Client: The target is peroxiredoxin-5 from Bruchini: MIDPLELLETMDDIIATGSTLPSIALYEDTPEQKVFLSKTVVGKRVVIVGVPGAFTPDCTTIHLPGYVDHADILKEQGIDEIICISVNDPFVMKAWSTKLKASGKVRMLADTNAEFTLALGLACHLPVLGGVRSRRYSMVVYNEKVVHLKVEVDTSSLKCSLVEALEFPNLNII

The starting minibinder is: DDWIAGLSDEERQELLSMMARVIRDMRIYFVEAVEAGLEIDPPEFIERFKRYSRLYRRLAQAA

Backbone model:
Amino acid sequence: MIDPLELLETMDDIIATGSTLPSIALYEDTPEQKVFLSKTVVGKRVVIVGVPGAFTPDCTTIHLPGYVDHADILKEQGIDEIICISVNDPFVMKAWSTKLKASGKVRMLADTNAEFTLALGLACHLPVLGGVRSRRYSMVVYNEKVVHLKVEVDTSSLKCSLVEALEFPNLNII
Amino acid sequence: DDWIAGLSDEERQELLSMMARVIRDMRIYFVEAVEAGLEIDPPEFIERFKRYSRLYRRLAQAA
Repeated sequence: MIDPLELLETMDDIIATGSTLPSIALYEDTPEQKVFLSKTVVGKRVVIVGVPGAFTPDCTTIHLPGYVDHADILKEQGIDEIICISVNDPFVMKAWSTKLKASGKVRMLADTNAEFTLALGLACHLPVLGGVRSRRYSMVVYNEKVVHLKVEVDTSSLKCSLVEALEFPNLNII
Repeated sequence: DDWIAGLSDEERQELLSMMARVIRDMRIYFVEAVEAGLEIDPPEFIERFKRYSRLYRRLAQAA
């Protein structure tokens, strides 16, 4: 008999390095402001951070503050944009952006129906958070292709997806 | 495939949204069915889920 938790670990094929991003709408600030990251990343070097939920303790106290605090350094070193994606509505993401003082540092995009996250193969089932959510990850995209992807082993893990663990040419986080 | 190329941008996004809903619901159904002790064929269900998920991703990447 297969434990449902173990089975969920085998269900998804995680997007491979070298792949392009899916052309699926995300929402910034309001439901009327659509963003297609597949277009946003054209000609750019972008960091994408996926989280289980806005306002959750680890995301709010450690994971996202690390990226906000280092955003200027990352941009000086060649990162064009830093983007956080969460399966939430855009009103929640905007409120969370305000709490984290993320304006101008990290763009907060809502994957309202998990459509983008499902296409990445990075969904997880968290019933107490409302159903399908995102695993915790960091991703570097360069020339429209995924060049690095680091996924935490579970929702409570904060290790490989932290800003301190980012890898790309000429990166120096001191 | 050929008919997918003939869709408007809006029609393509509607198709992708419908596929995402199917995939999302399959994941939820599977977990709940196993927890409820319902008879399913896990290897077959997982393979079908992966096939639909790969198709969805490829269509989304081609857009």

Consultant: Every structure and effect on binding described here is computed, with nothing measured.

Client: What happens when the binder gets S17D and R24E?

Consultant: Both sit in helix 2. S17 hydrogen-bonds to target E115, while R24 bonds to the target backbone at N113 and lies against L118 and V132. The variant ranks worse than the start. D17 puts negative charge beside target E115, and E24 keeps only the V132 contact, so repulsion and the lost bond may both contribute.

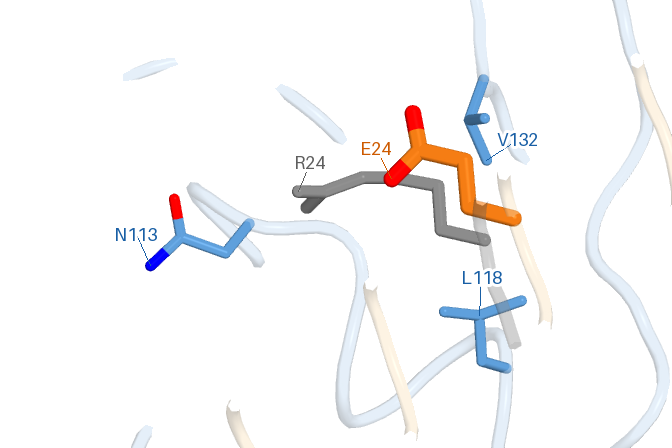
R24E near target N113, L118 and V132, with the old side chain gray, the new one orange and target residues blue. Here and below, any dashes link polar atoms that lie close in one sampled model; some don't hold up in repeat predictions, and the text doesn't count them.

Client: What about R27H, K50L and A60L?

Consultant: R27, in helix 2, makes a salt bridge to target D12 and a backbone bond at A123. In helix 3, K50 touches target T10 and M11, and A60 lies along target P22, S23 and I24. Predicted binding is far weaker. No reliable pose emerges, so the cause is uncertain, though leucine could crowd alanine's close fit.

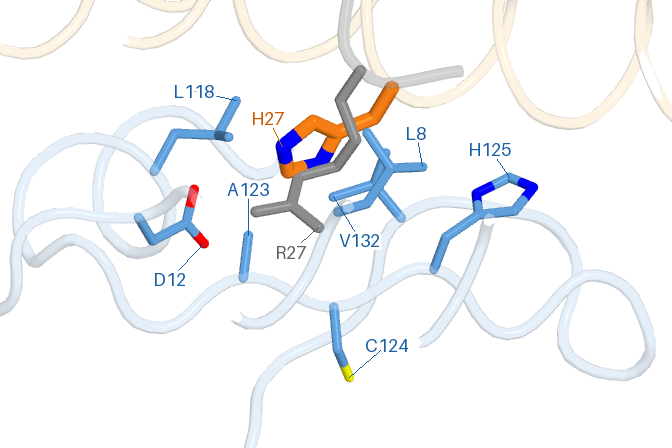
R27H among target residues including D12, A123 and H125.

Client: And S17A with Q61M?

Consultant: S17 bonds to target E115, and Q61, in helix 3, to the backbone of target T20. The pair is predicted to be tolerated, ranking about level with the start, which stays the best design so far. A17 only grazes E115, while M61 spreads over target T20, L21 and P22. Either the bonds matter little or the new packing offsets their loss.

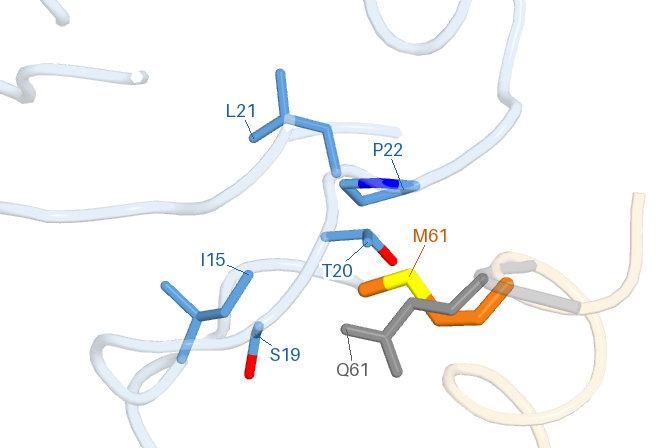
Q61M beside target T20, L21 and P22.

Client: How do R24A and Y56F fare?

Consultant: R24 reaches target N113, L118 and V132. Y56, in helix 3, rests on target I24, L118 and A119 and bonds to the backbone of E115. Predicted affinity is lower. A24 hardly reaches the target, and F56 keeps the ring contacts but lacks the hydroxyl. Each gives up a backbone hydrogen bond, which may explain the drop.

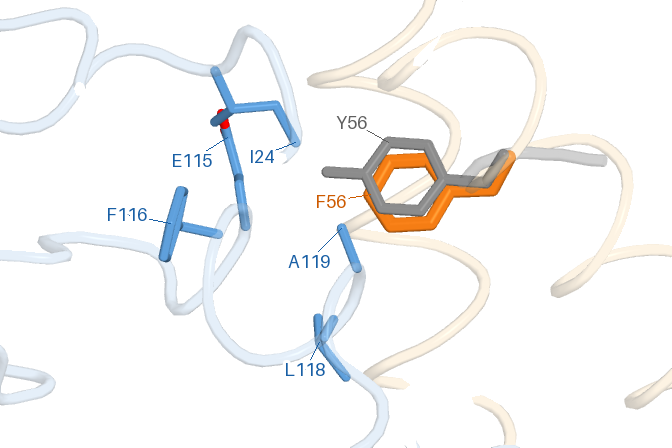
Y56F with target I24, E115, L118 and A119.

Client: What do R27Y, E35F and R57Q do?

Consultant: R27 pairs with target D12, and E35, in helix 2, has no lasting contact. R57, in helix 3, bonds to the target backbone at D13, A119 and L120. This variant ranks much worse. Y27 keeps the bond to target A123 but loses the salt bridge, Q57 misses L120, and F35 just brushes target L5. Losing the arginines' charge and reach is a plausible cause.

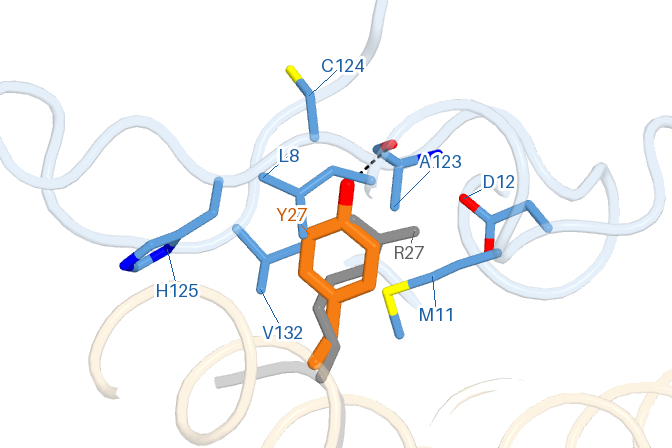
R27Y near target D12, A123 and C124.

Client: Suppose we combine S8T, Y56F and A63G?

Consultant: S8 is in a loop with no stable contact, Y56 bonds to target E115, and the terminal A63 grazes target S23. The set is predicted to be damaging. T8 and G63 make no lasting contact, and F56 again packs without the hydrogen bond. Both Y56F variants fall behind, which suggests the hydroxyl matters, although neither isolates it.

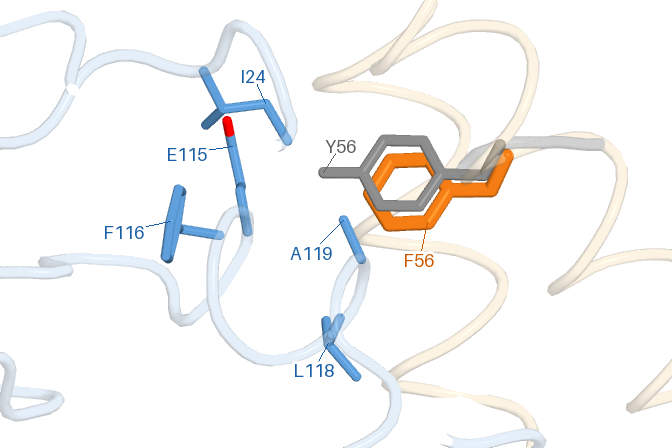
Y56F beside target E115, L118 and A119.

Client: What about P42Y alone?

Consultant: P42, in helix 3, only brushes target L7. Predicted binding is stronger, and this becomes the best design so far. Y42 lies against target P4, while binder I46 loses touch with L7. The larger ring probably covers more of this nonpolar target helix.

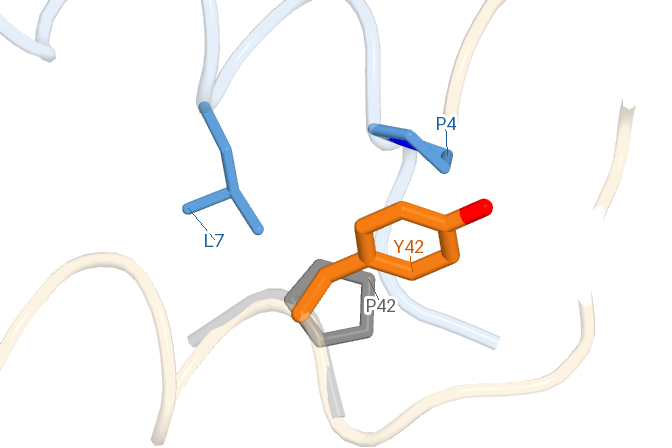
P42Y with target P4 and L7.

Client: On that design, how do I46R, Q61M and A63G do?

Consultant: I46, in helix 3, rests on target M11, Q61 bonds to target T20, and A63 skims target S23. The variant ranks better, so all three are carried forward. R46 still lies on M11, as arginine's long stem allows, M61 covers target T20 to P22, and G63 still skims S23. Binder R12 gains bonds to S23, though Y42 leaves target P4. No single change can take the credit, since Q61M also appears in a variant that ranks level.

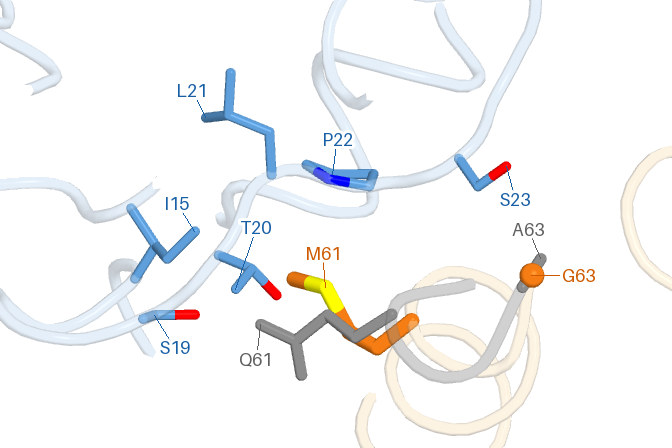
Q61M and A63G along target T20, L21, P22 and S23.

Client: And R12A, R27K and Y42V?

Consultant: R12, in helix 2, bonds to target S23, R27 engages target D12 and A123, and Y42 now touches target L7. Here predicted affinity is lower than for the best design so far. A12 loses its hold, whereas K27 keeps the salt bridge and backbone bond, and V42 still meets L7. The missing S23 bonds or the smaller residue at 42 seem the likelier causes.

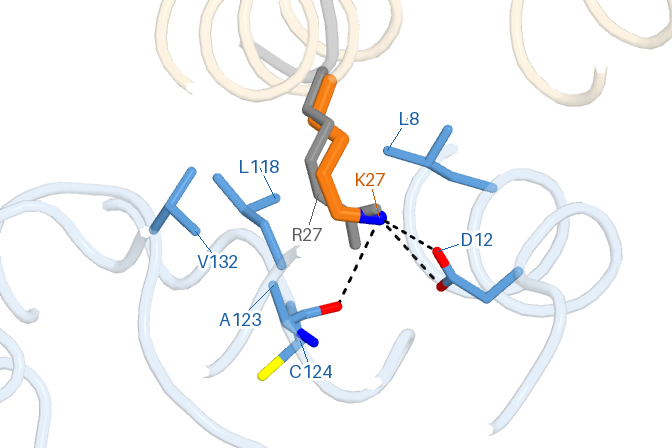
R27K near target D12, L118 and A123.

Client: What comes of I23L, R46Y and Y56D?

Consultant: I23, in helix 2, touches target L118, R46 lies on target M11, and Y56 covers target E115, L118 and A119. These changes are predicted to be very damaging. The binder adopts a different pose, with L23 and D56 out of steady contact and Y46 against target L7, T10 and M11. A short, charged aspartate probably suits the tyrosine's largely nonpolar site poorly.

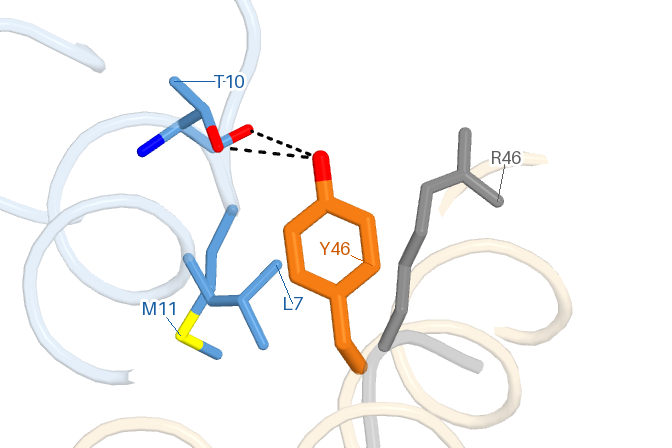
R46Y beside target L7, T10 and M11.

Client: How about A20D, R24W and R57L?

Consultant: A20, in helix 2, sits against target E115. R24 bonds to the target backbone at N113, and R57 at D13, A119 and L120. The ranking is far worse. With no trustworthy pose, I can only infer why: aspartate would face another acid, tryptophan is bulky, and leucine's side chain cannot donate hydrogen bonds.

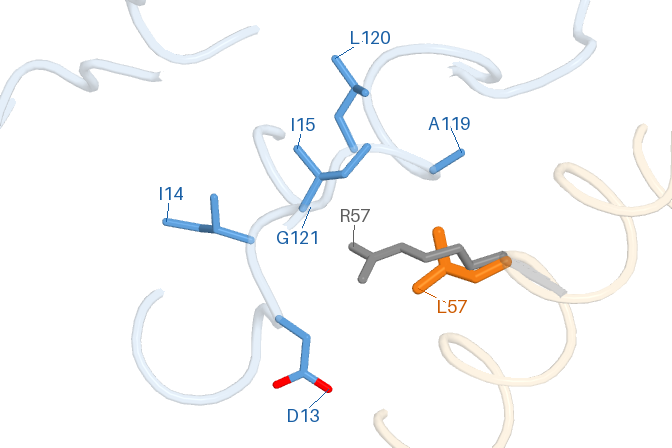
R57L, laid onto the earlier design's pose, near target D13, A119 and L120.

Client: What does R27K do by itself?

Consultant: R27 touches target L8, pairs with D12 and bonds to the backbone of A123. Predicted binding is essentially unchanged, and the design keeps arginine. K27 preserves these contacts and adds target L118, so either long, positive side chain seems to serve. That points to R12A or Y42V in the earlier combination.

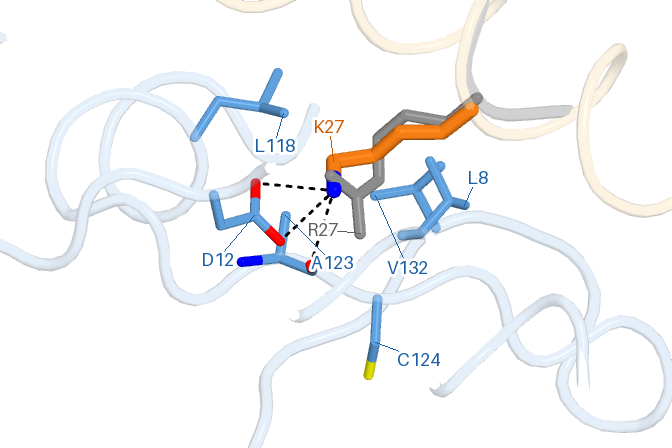
R27K with target L8, D12, L118 and A123.

Client: And K50V with R54K?

Consultant: Both helix 3 residues form salt bridges with target D13, and K50 also lies on target M11. The variant ranks about the same and is not kept. V50 only grazes M11 and K54 has no lasting contact, but binder R57 picks up a salt bridge to D13, which may compensate.

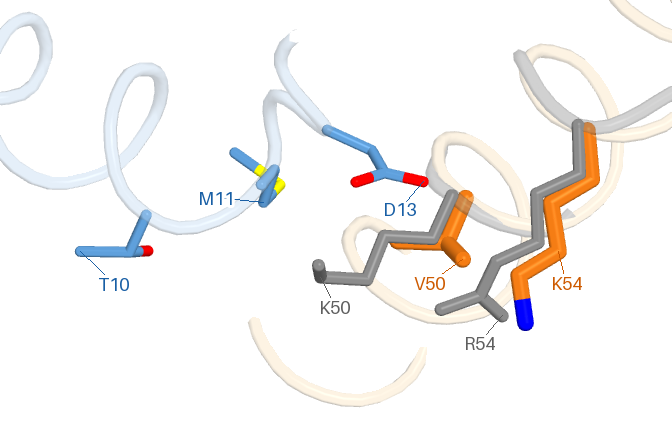
K50V and R54K near target T10, M11 and D13.

Client: What is the effect of V31D and Y52I?

Consultant: V31, in helix 2, touches target P4, L5, L8 and H125. Y52, in helix 3, has no stable target contact. The pair is predicted to be advantageous and joins the best design so far. D31 trades the nonpolar contacts for a hydrogen bond to H125, while binder V34, Y42 and P43 gain contacts with target L5, P4 and L7 respectively. Aspartate may suit the histidine, though I52, still off the interface, could act indirectly.

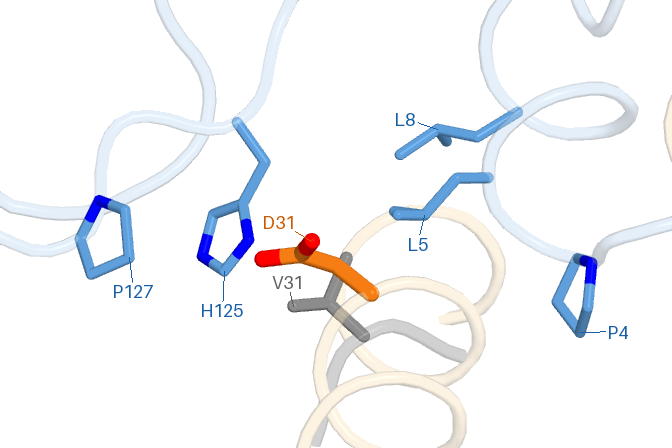
V31D among target P4, L5, L8 and H125.

Client: What about V34R?

Consultant: V34, in helix 2, rests on target P4 and L5. The change is predicted to be tolerated, with no clear gain, so valine stays. R34 touches the same residues, presumably through its nonpolar stem.

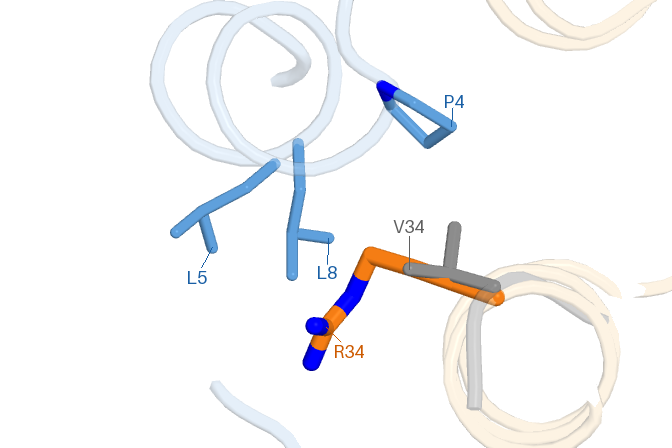
V34R beside target P4, L5 and L8.

Client: And L16N, F49H and R54H?

Consultant: L16, in helix 2, brushes target S23 and I24. F49, in helix 3, lies on target M11, and R54 pairs with target D13. Predicted affinity is much lower. N16 and H49 keep similar contacts, while H54 loses the salt bridge. That bridge also disappears in the tolerated R54K variant, so the contacts explain little. The more polar N16 and H49 may weaken packing within the binder or against M11.

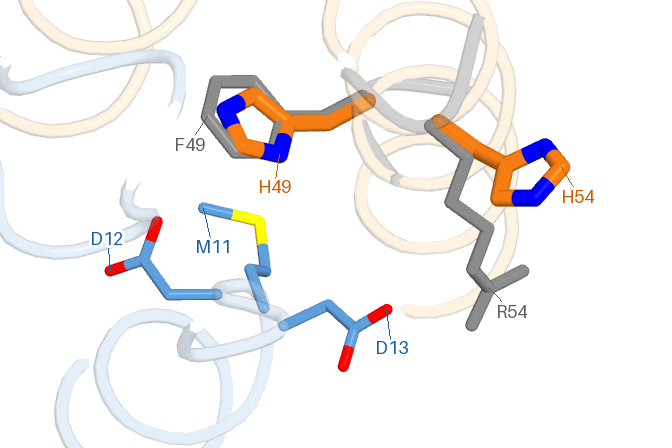
F49H and R54H near target M11, D12 and D13.

Client: Which design comes out best overall?

Consultant: The one carrying V31D, P42Y, I46R, Y52I, Q61M and A63G. It ranks far better than the start, with a confidently predicted interface: DDWIAGLSDEERQELLSMMARVIRDMRIYFDEAVEAGLEIDYPEFRERFKRISRLYRRLAMAG

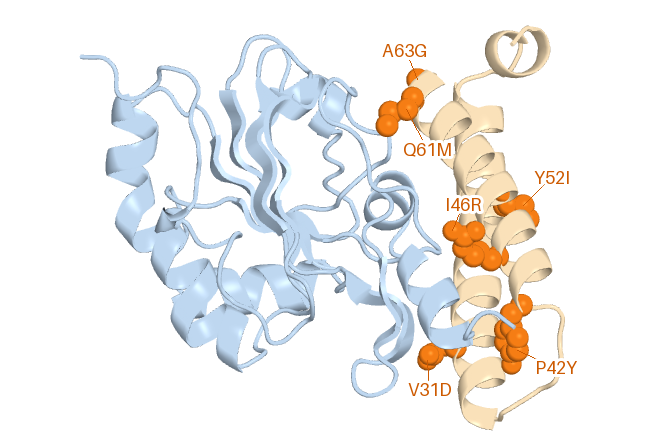
The whole final complex, with the target pale blue, the binder pale orange and side chains that differ from the start as orange spheres.

Client: So what does this target want from a binder?

Consultant: The predictions favor nonpolar cover for target P4, L5, L7, L8 and M11, supplied by binder F30, V34, Y42, P43, F49 and the stem of R46. Y42 is the only gain traced to a single change. They also favor a long positive residue at binder 27 for target D12, arginines at 24 and 57 to reach the target backbone, and tyrosine at 56 for both ring and hydroxyl. At the edges, the best design sets R12 at target S23, D31 at target H125, and A60 and M61 around target P22. Binder positions 34, 50 and 54 allow some variation.

The predictions argue against acids at binder 17 or 20, facing target E115, and against stripping away the backbone hydrogen bonds. Bulk at 60 and polar residues at 16 or 49 also look risky. These warnings come from combined changes, so each individual role remains an inference.